A tyrosine sits on one of the target's helices, in a stretch crowded with charged side chains and flanked by short strands. This is the site an antibody Fv faces on the helix-turn-helix type 11 domain-containing protein from Nitritalea halalkaliphila. All structures and effects here come from a prediction model, and real binding may differ.

The target's sequence is: MPMELFLQIERIKFLNQLLLQENTGPPEALAARLGISRSKLYAILEELRDIGLEIQYSRRRQTFYFQEGSRLQLEVHIRIIKKNRASA

The starting antibody is: VH: QVQLVESGGVVVQPGGSLRLSCAASGFTFSKSEMHWVRQAPGKGLEWVSLIRARTGKKHYSDSVKGRFTISRDNSKNSLYLQMNSLRTEDTALYYCAKFTMLGMPDDADIAWGQGTLVTVSS VL: QSVLTQPPSASGTPGQRVTISCSGSSAKFGRNHVNWYQHLPGTAPKLLIYSDDLRPSGVPDRFSGSKSGTSASLAISGLQSEDEADYYCAANENGNRLVFGGGTKLTVL

The two are predicted to dock like this:
């Protein structure tokens, strides 16, 4: 079973992909695609805005999007480091 | 019916402190981003501060940062503004408001109070 | 820069159409949504237009909004004496700040 941390990482990666493609759908659909509540989606969007990412919604295109000049680049590296057996 | 009622505005001296309150009803307060907006005599509207609904993060205009603290108590449906080191230019009618500006249809769910007057003078 | 510029005053006669401009000086303004508020002295501000061009329920269709590039506009057709008020545009700045325009005092002659 994946750890809760890995689920959160995959969720944020998928959200970022949808934002960059400008293909999220409206809030209810986006929350469903992410497997979260609408309230949790809004919490995530608030966190992104709090760190300075301008995220807006287009009614015409039915998508959230980053304002020009702002984007999230996500890189995650996980390594297991073993004491006295550094073969990993 | 959505209501926002501000209180606590009084006359205070420069350098003093004052705490404003806003009592909310008729909506789910814990899901609402809350703001303070003020209007000095003869001037336009000036945004003061916001507090997020879910993260609880606080943001301030440069004119009040370091002197004012916004806070909320979701169990009491109440918003607060602690104002310290008050200056004469802080004299204004202070409005409590709920809104966001994301571009969504529910951005029309906006409400303002009637304001509470703060006068900073000797 | 995040200042929203409005003319300080506007005027018209009953029945006419007037427009009030709101311009931003930042590239970020171009994709940010603009709200418009009507403010009658002694009352709470009232939302007239949100998301550039949408009217809330209860706002007459003689109020309309538009936005092109770094400029937004509020239009009032069929001007009435009760439209005499202050009008403000507002927009986000960087997602965590809000800015109001300086306001436009509309006089109905």
């Amino acid at each position: 079973m994946p750890m809760e941390l890995f689920l959160q990482i995959e969720r944020i990666k998928f959200l970022n992909q949808l934002l960059l493609q400008e293909n999220t759908g409206p809030p209810e659909a986006l929350a469903a695609r992410l497997g979260i509540s609408r309230s949790k989606l809004y919490a995530i969007l608030e966190e992104l805005r709090d760190i300075g990412l301008e995220i807006q919604y287009s009614r015409r295109r039915q998508t959230f999007y980053f304002q020009e000049g702002s984007r999230l680049q996500l890189e995650v590296h996980i390594r297991i480091i073993k004491k006295n057996r550094a073969s990993a | 019916q959505v209501q926002l009622v501000e209180s606590g505005g009084v006359v205070v001296q420069p350098g003093g402190s004052l705490r404003l309150s806003c009592a909310a009803s008729g909506f789910t307060f814990s899901k609402s981003e809350m703001h303070w907006v003020r209007q000095a005599p003869g001037k336009g509207l000036e945004w003061v501060s916001l507090i997020r609904a879910r993260t609880g993060k606080k943001h301030y205009s440069d004119s009040v940062k370091g002197r004012f603290t916004i806070s909320r108590d979701n169990s009491k449906n109440s918003l607060y503004l602690q104002m310290n080191s008050l200056r004469t230019e802080d004299t204004a009618l202070y409005y409590c408001a709920k809104f966001t500006m994301l571009g969504m249809p529910d951005d029309a769910d906006i409400a303002w109070g009637q304001g509470t007057l703060v006068t900073v003078s000797s | 820069q995040s200042v929203l510029t409005q003319p300080p005053s506007a005027s018209g006669t009953p029945g006419q159409r007037v427009t009030i401009s709101c311009s931003g000086s930042s590239a970020k303004f171009g994709r940010n949504h603009v709200n418009w508020y009507q403010h009658l002295p002694g009352t709470a501000p009232k939302l007239l237009i949100y998301s550039d061009d949408l009217r809330p329920s209860g706002v007459p269709d003689r109020f309309s909004g538009s936005k092109s590039g770094t400029s937004a506009s509020l239009a009032i057709s069929g001007l009435q004496s009760e439209d005499e008020a202050d009008y403000y545009c507002a927009a986000n700045e960087n997602g965590n700040r809000l800015v109001f325009g300086g306001g436009t005092k509309l006089t109905v002659l």

Antibody residues carry HC for heavy chain or LC for light chain, numbered sequentially along each; unprefixed residues belong to the target. Every design is built on the running best and compared with it, beginning with the starting antibody.

How does predicted affinity respond to HC T55W + HC K57R + HC L102V + LC G95P? HC Thr55 and HC Lys57 both meet Asp50, HC Leu102 packs on Arg49 and pairs backbones with Tyr57, and LC Gly95 makes backbone hydrogen bonds to Arg49 and Glu54. Predicted affinity falls, so the starting antibody stays. HC Arg57 still touches Asp50 and LC Pro95 adds packing, but HC Trp55 drops the Asp50 hydrogen bond and HC Val102 loses both Arg49 and Tyr57. Those losses probably outweigh the gain.

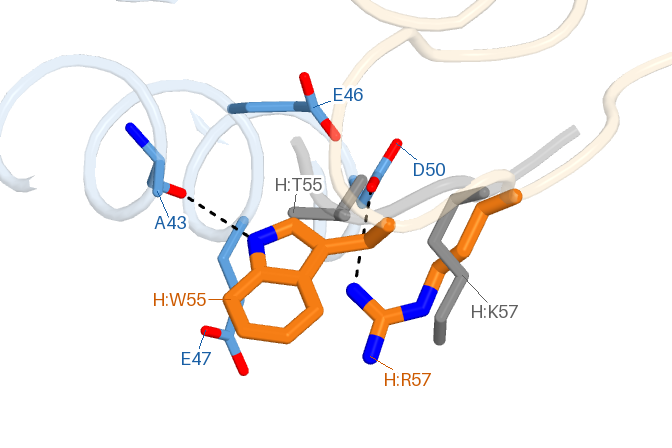
HC T55W + HC K57R beside Ala43, Glu46, Glu47 and Asp50, with old side chains gray, new ones orange and target residues blue. In every panel, a dashed line is a polar contact in that particular model; the text counts only contacts that most of the models share.

What does HC R54Y + HC G103N + HC M104T + HC D107Y do to affinity? HC Arg54 lies along Ser39, Tyr42 and Ala43 and salt-bridges Glu46, while HC Met104 packs among Pro27, Tyr42, Tyr57 and Phe64. HC Gly103 and HC Asp107 touch little or nothing. The changes raise predicted affinity, making this the running best. HC Tyr54 covers the same helix surface without the salt bridge. HC Thr104 keeps the packing and hydrogen-bonds to Tyr42, which HC Tyr107 also leans on, and the backbones of HC Asn103 and HC Thr104 bond to Arg59. A closer fit around Tyr42 may help, though no change is tested alone.

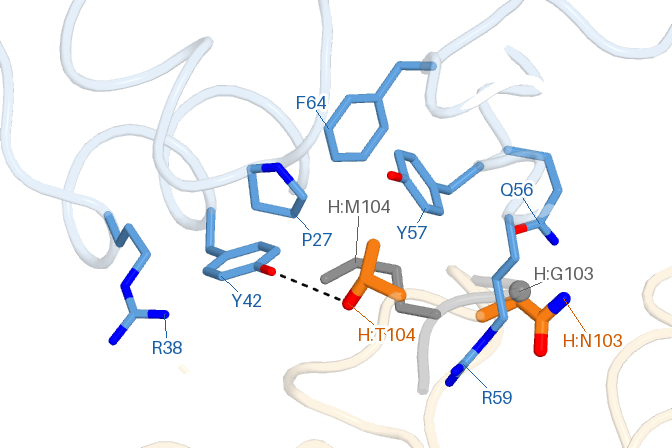
HC M104T + HC G103N near Pro27, Tyr42, Tyr57, Arg59 and Phe64.

Does LC K28F + LC D53R push affinity up or down? Neither LC Lys28 nor LC Asp53 has a steady target contact in the running best. The prediction goes down, and the pair is dropped. The replacements find no partners either, so local contacts don't explain it, although the distant HC Thr55 loses its packing on Glu46 and Glu47.

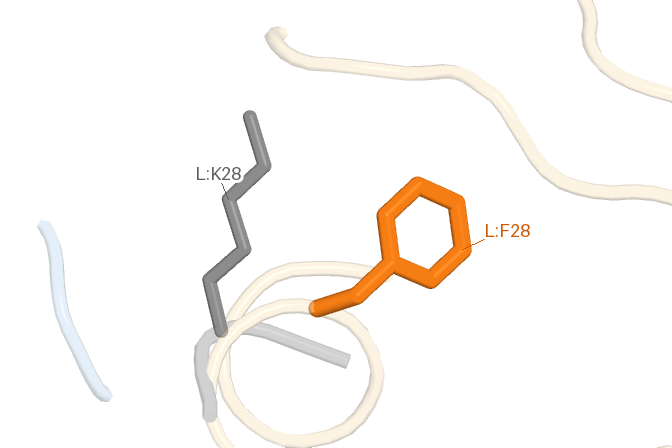
LC K28F, with the old binder laid onto the new pose and no target residue close enough to draw.

What does HC A53I + HC P105S mean for binding? In the heavy chain's second binding loop, HC Ala53 bonds to Glu46 through its backbone; in the third, HC Pro105 packs on Tyr57 and Arg59. Predicted binding is reduced, and neither change is kept. HC Ile53 preserves the backbone bond, but HC Ser105 only grazes Arg59. Proline may supply both a packing surface and useful loop stiffness.

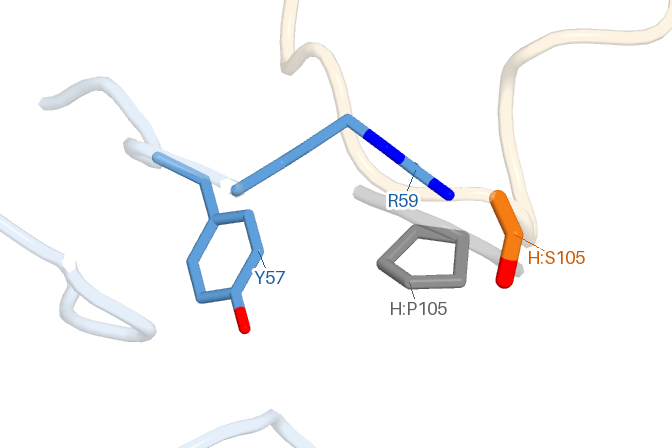
HC P105S beside Tyr57 and Arg59.

Where does predicted affinity go with HC Y54K + LC L54F? HC Tyr54 spans Ser39, Tyr42, Ala43 and Glu46, and LC Leu54 rests on Arg59. Predicted affinity falls sharply, leaving the running best in place. LC Phe54 still meets Arg59, but HC Lys54 loses Ser39 and Tyr42 and forms no salt bridge with Glu46. Covering this helix seems to count for more than offering it a positive charge.

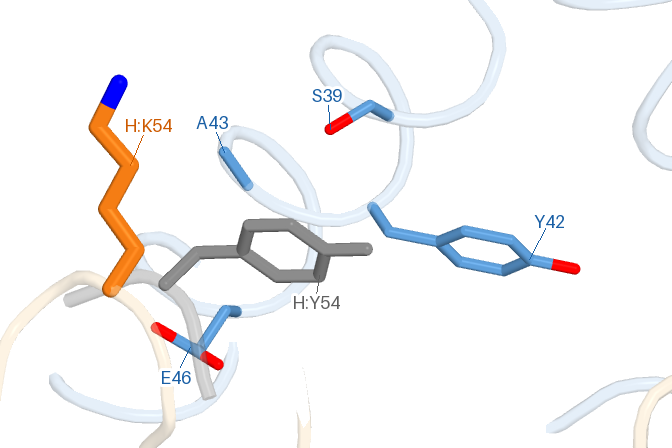
HC Y54K beside Ser39, Tyr42, Ala43 and Glu46.

What is the effect of LC Y50E + LC E93Y on affinity? LC Tyr50, a framework residue, packs on Arg59, while LC Glu93 brushes Glu54. Predicted affinity is about unchanged, and the running best stays. LC Glu50 forms a salt bridge with Arg59, and LC Tyr93 has no steady contact. Swapping ring packing for a charge pair may be an even trade, since charged groups give up water to meet.

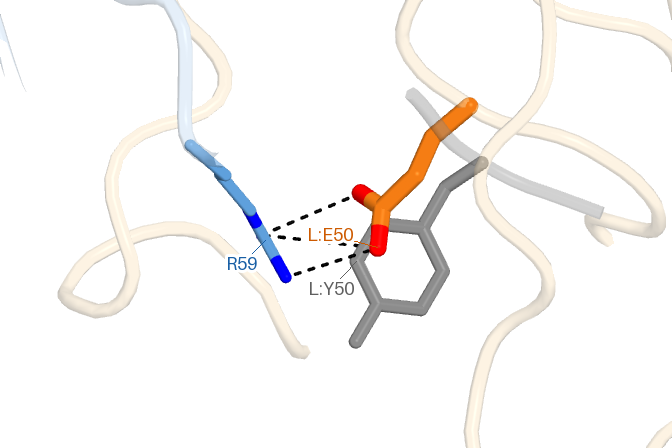
LC Y50E next to Arg59.

Which way does HC Y107K + LC R31Y move affinity? HC Tyr107 packs on Tyr42, while LC Arg31 salt-bridges Glu22 and lies on Tyr65 and Gln67. It moves down in the model, so both changes are set aside. HC Lys107 still touches Tyr42, but LC Tyr31 gives up Glu22 and Tyr65, settling on Gln67 and Glu68. Arginine's combination of reach and charge probably suits this spot better.

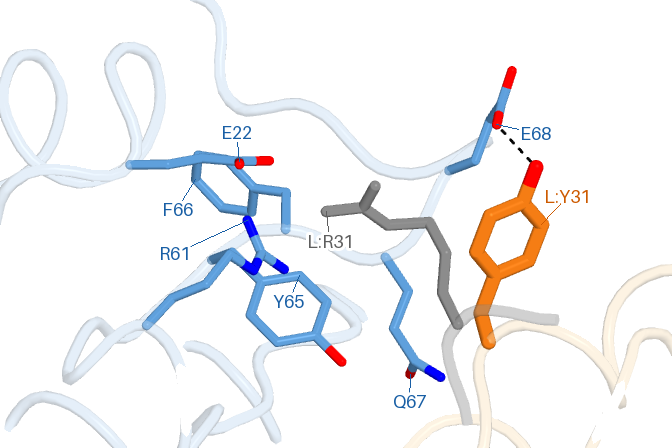
LC R31Y among Glu22, Tyr65, Gln67 and Glu68.

How does binding fare with HC P105T + HC A108G + LC R31I + LC N32S? HC Pro105 packs on Tyr57 and Arg59, HC Ala108 grazes Arg59, LC Arg31 holds Glu22 and Tyr65, and LC Asn32 hydrogen-bonds to Gln67. Modelled binding weakens, and nothing carries forward. LC Ile31 touches just Gly69, while the other replacements make faint contact or none. With the salt bridge, hydrogen bond and proline packing all gone, the blame may well be shared.

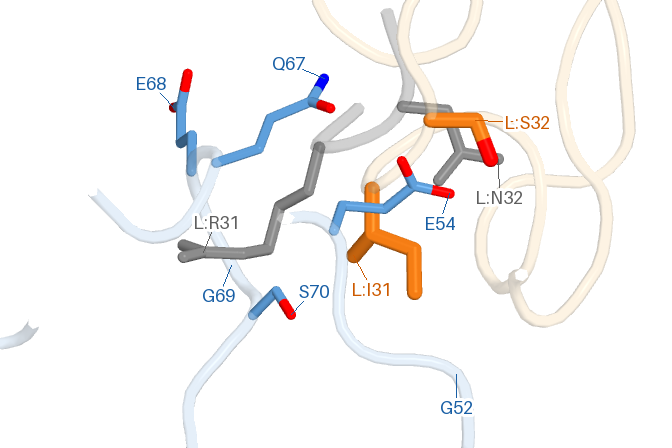
LC R31I + LC N32S near Glu54, Gln67, Glu68 and Gly69, with the old binder laid onto the new pose.

What change in predicted affinity follows HC A108D + LC G95S? HC Ala108 is just within reach of Arg59, and LC Gly95 now only skims Arg49 and Glu54. Predicted affinity rises, and this becomes the running best. HC Asp108 forms a salt bridge with Arg59, while LC Ser95 packs on Arg49 and hydrogen-bonds to the backbone of Leu53 and Ile55. Each adds a polar partner where there was little contact to lose, so either could be responsible.

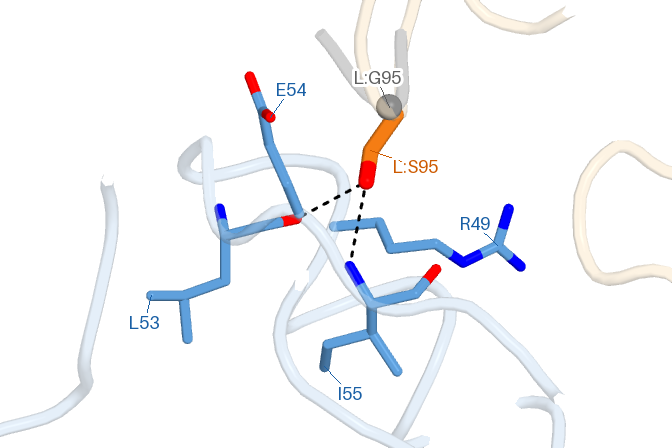
LC G95S beside Arg49, Leu53, Glu54 and Ile55.

What does HC Y54F + HC T104I + LC Y50F + LC S95L do to affinity? HC Tyr54 covers the helix, HC Thr104 bonds to Tyr42 and Arg59, LC Tyr50 packs on Arg59, and LC Ser95 bonds to the target's backbone. The changes lower predicted affinity steeply and are discarded. Each removes a hydroxyl group. Both phenylalanines keep their predecessors' contacts, whereas HC Ile104 and LC Leu95 pack without the hydrogen bonds, making them the likelier culprits.

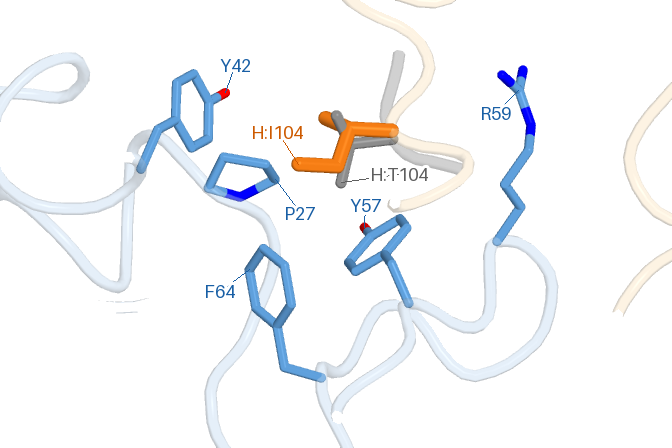
HC T104I among Pro27, Tyr42, Tyr57, Arg59 and Phe64.

Does affinity go up or down with HC Y54V + HC D108N + LC Y50R + LC N94R? HC Tyr54 lies across the helix, HC Asp108 and LC Tyr50 both engage Arg59, and LC Asn94 packs on Glu54. The model says down, so the running best stands. HC Val54 misses Ser39 and Tyr42, HC Asn108 turns a salt bridge into a hydrogen bond, and LC Arg94 merely packs on Glu54. LC Arg50 also brings positive charge up to Arg59, which probably repels it.

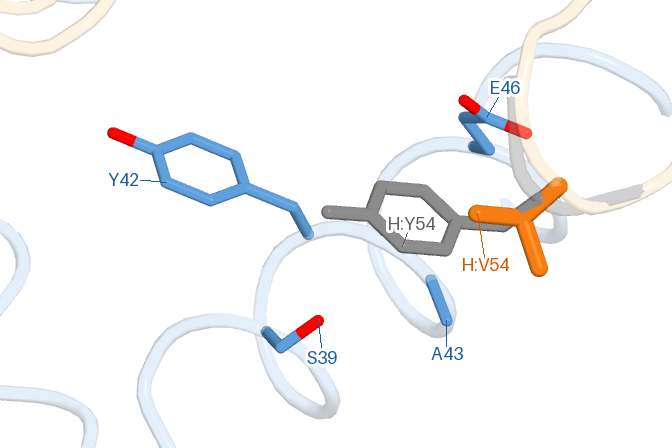
HC Y54V beside Ser39, Tyr42, Ala43 and Glu46.

What are the consequences of HC Y54F + HC T104F for binding? HC Tyr54 rests on the helix, and HC Thr104 nestles among Pro27, Tyr42, Tyr57 and Phe64, bonding to Tyr42 and Arg59. Predicted binding is greatly reduced, and the pair is dropped. HC Phe54 again keeps its contacts, but HC Phe104 loses Pro27, Tyr57 and the hydrogen bonds, and nearby HC Leu102 slips off Tyr42 and Phe64. A rigid ring probably fits this pocket poorly, though the missing hydroxyl at HC position 54 could contribute.

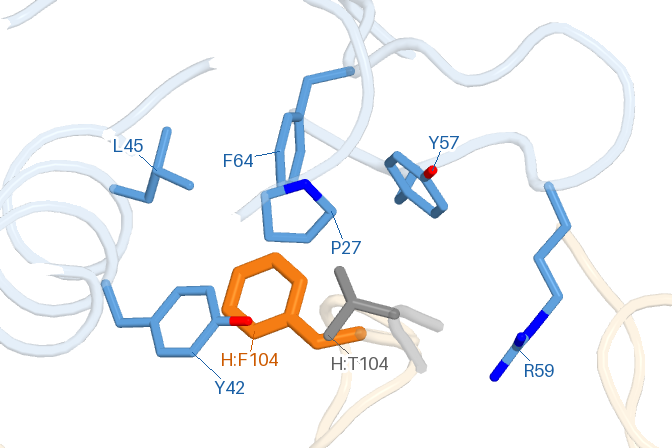
HC T104F among Pro27, Tyr42, Leu45, Tyr57, Arg59 and Phe64.

How does predicted affinity shift with HC Y54S + LC K28Q? HC Tyr54 packs from Ser39 to Glu46, and LC Lys28 by now salt-bridges Glu54 and touches Glu68. Predicted affinity falls, and neither change stays. HC Ser54 keeps the backbone bond to Glu46 but packs only on Ala43, while LC Gln28 has no steady contact. Both the bared helix and the lost charge pair are plausible costs.

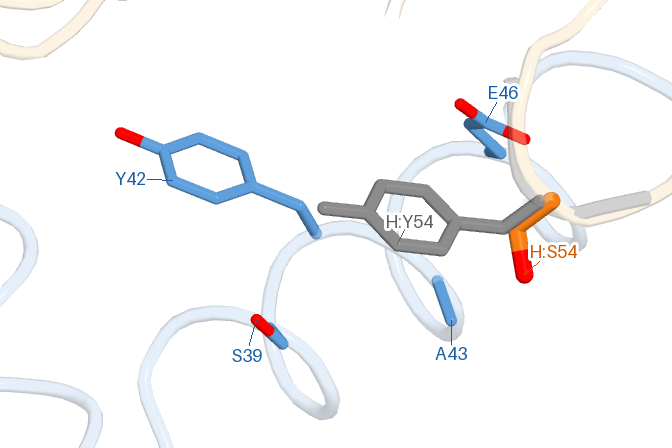
HC Y54S beside Ser39, Tyr42, Ala43 and Glu46.

What effect does HC L102M + HC T104I + HC P105V + HC D106G have on affinity? HC Leu102 touches Tyr42, Arg49, Tyr57 and Phe64, HC Thr104 occupies the pocket, HC Pro105 packs on Tyr57 and Arg59, and HC Asp106 bonds to Arg38 and Tyr42. The set lowers predicted affinity by a wide margin and is left behind. HC Met102 packs on Leu45 and Arg49, and HC Ile104 keeps some pocket contact, but HC Val105 and HC Gly106 hardly reach the target. The salt bridges to Arg38 and Arg59 vanish, suggesting that the whole loop loosens.

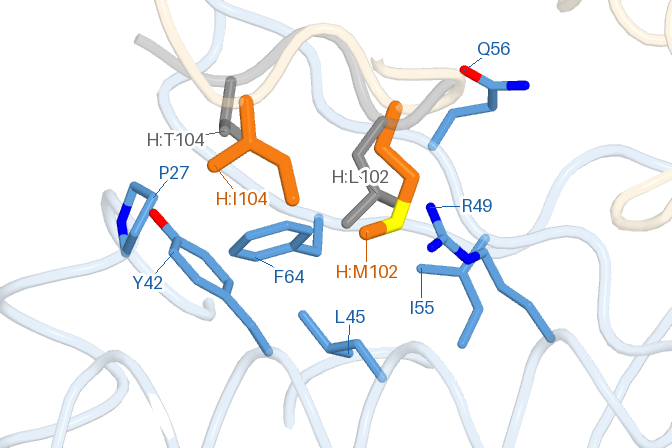
HC L102M + HC T104I near Pro27, Tyr42, Leu45, Arg49 and Phe64.

In which direction does HC N103R + LC N92W take affinity? HC Asn103 hydrogen-bonds to the backbone of Tyr57 and, through its own backbone, to Arg59; LC Asn92 brushes Gln56. The prediction points down, so the running best remains. HC Arg103 loses the Tyr57 bond and sets its charge near Arg59, while LC Trp92 finds no steady partner. Repulsion from Arg59 is again a reasonable suspect.

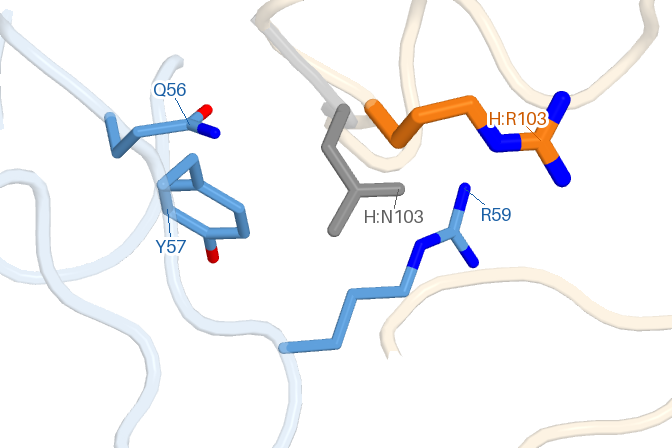
HC N103R beside Gln56, Tyr57 and Arg59.

What becomes of binding with HC K57R + LC S95A? HC Lys57 packs on Asp50, and LC Ser95 bonds to the backbone of Leu53 and Ile55. Predicted binding is essentially unaltered, and the running best is kept. HC Arg57 touches Asp50 as lysine does, while LC Ala95 trades the hydrogen bonds for packing on Gly52 and Glu54. The serine's hydroxyl therefore looks dispensable, and being small may be enough here.

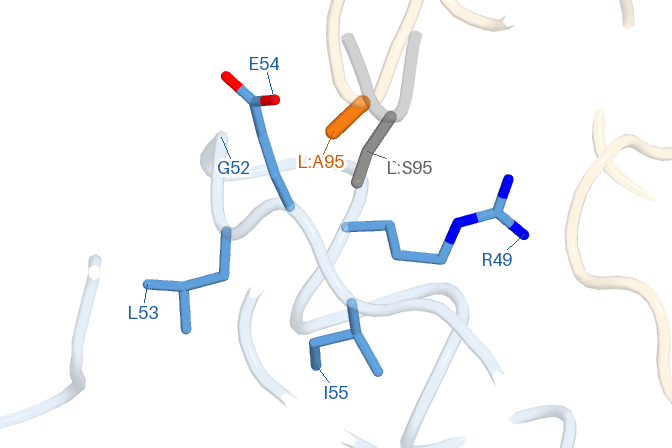
LC S95A beside Arg49, Gly52, Leu53, Glu54 and Ile55.

What happens to predicted affinity with HC F99L + LC N32G? HC Phe99 has no steady target contact, and LC Asn32 hydrogen-bonds to Gln67. Predicted affinity rises, and this becomes the running best. HC Leu99 also stays off the target, and LC Gly32 only grazes Tyr65 and Gln67, so their own contacts don't explain the gain. The loops may settle differently, since HC Asn103 now packs on Arg59 and LC Lys28 gains a backbone bond to Gln67.

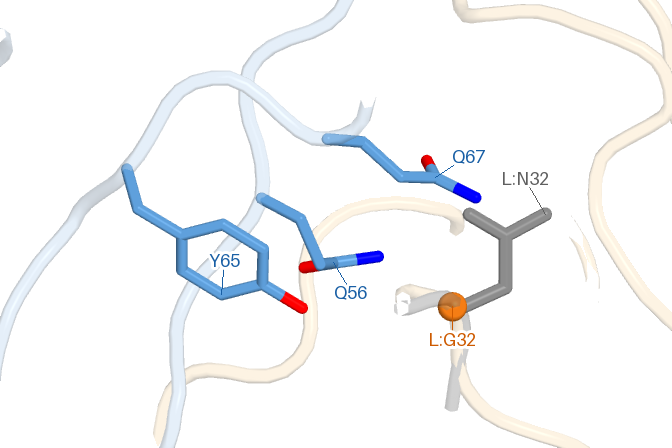
LC N32G near Gln56, Tyr65 and Gln67.

That design is the best overall, predicted to bind far better than the start, with a confidently modelled interface. It carries HC R54Y + HC F99L + HC G103N + HC M104T + HC D107Y + HC A108D + LC N32G + LC G95S.

Its sequence is: VH: QVQLVESGGVVVQPGGSLRLSCAASGFTFSKSEMHWVRQAPGKGLEWVSLIRAYTGKKHYSDSVKGRFTISRDNSKNSLYLQMNSLRTEDTALYYCAKLTMLNTPDYDDIAWGQGTLVTVSS VL: QSVLTQPPSASGTPGQRVTISCSGSSAKFGRGHVNWYQHLPGTAPKLLIYSDDLRPSGVPDRFSGSKSGTSASLAISGLQSEDEADYYCAANENSNRLVFGGGTKLTVL

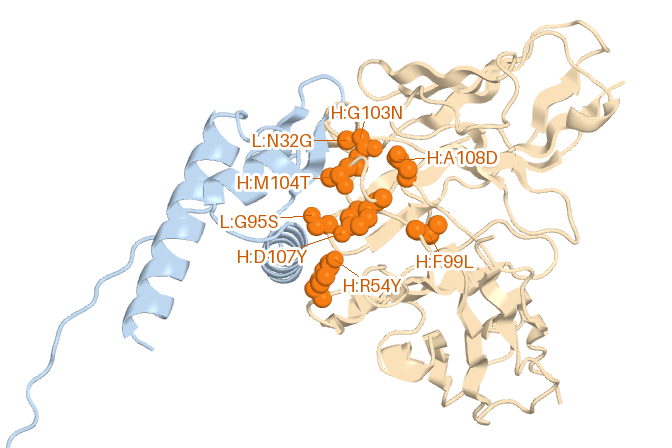
The final complex, with the target pale blue, the binder pale orange and side chains that differ from the start as orange spheres.

So what does this target want? Although the changes all come in groups, the predictions favor a heavy-chain loop wrapped around Tyr42. That means a compact hydrogen-bonding side chain like HC Thr104 in the pocket, packing from HC Leu102, HC Pro105 and HC Tyr107, and a neutral polar HC Asn103 along the strand. Acidic HC Asp106 and HC Asp108 pair with Arg38 and Arg59. On the helix, the predictions favor a broad side chain like HC Tyr54, with HC Arg52, HC Thr55 and HC His59 offering polar partners to Asp50. The light chain does best with a long, positive LC Arg31 reaching Glu22, a small serine or alanine at position 95, and perhaps glycine at 32.

The predictions argue against new positive charges beside Arg59, short side chains at HC position 54, and isoleucine or phenylalanine in place of HC Thr104. More generally, they discourage adding hydrophobic bulk at the expense of the polar contacts around this site.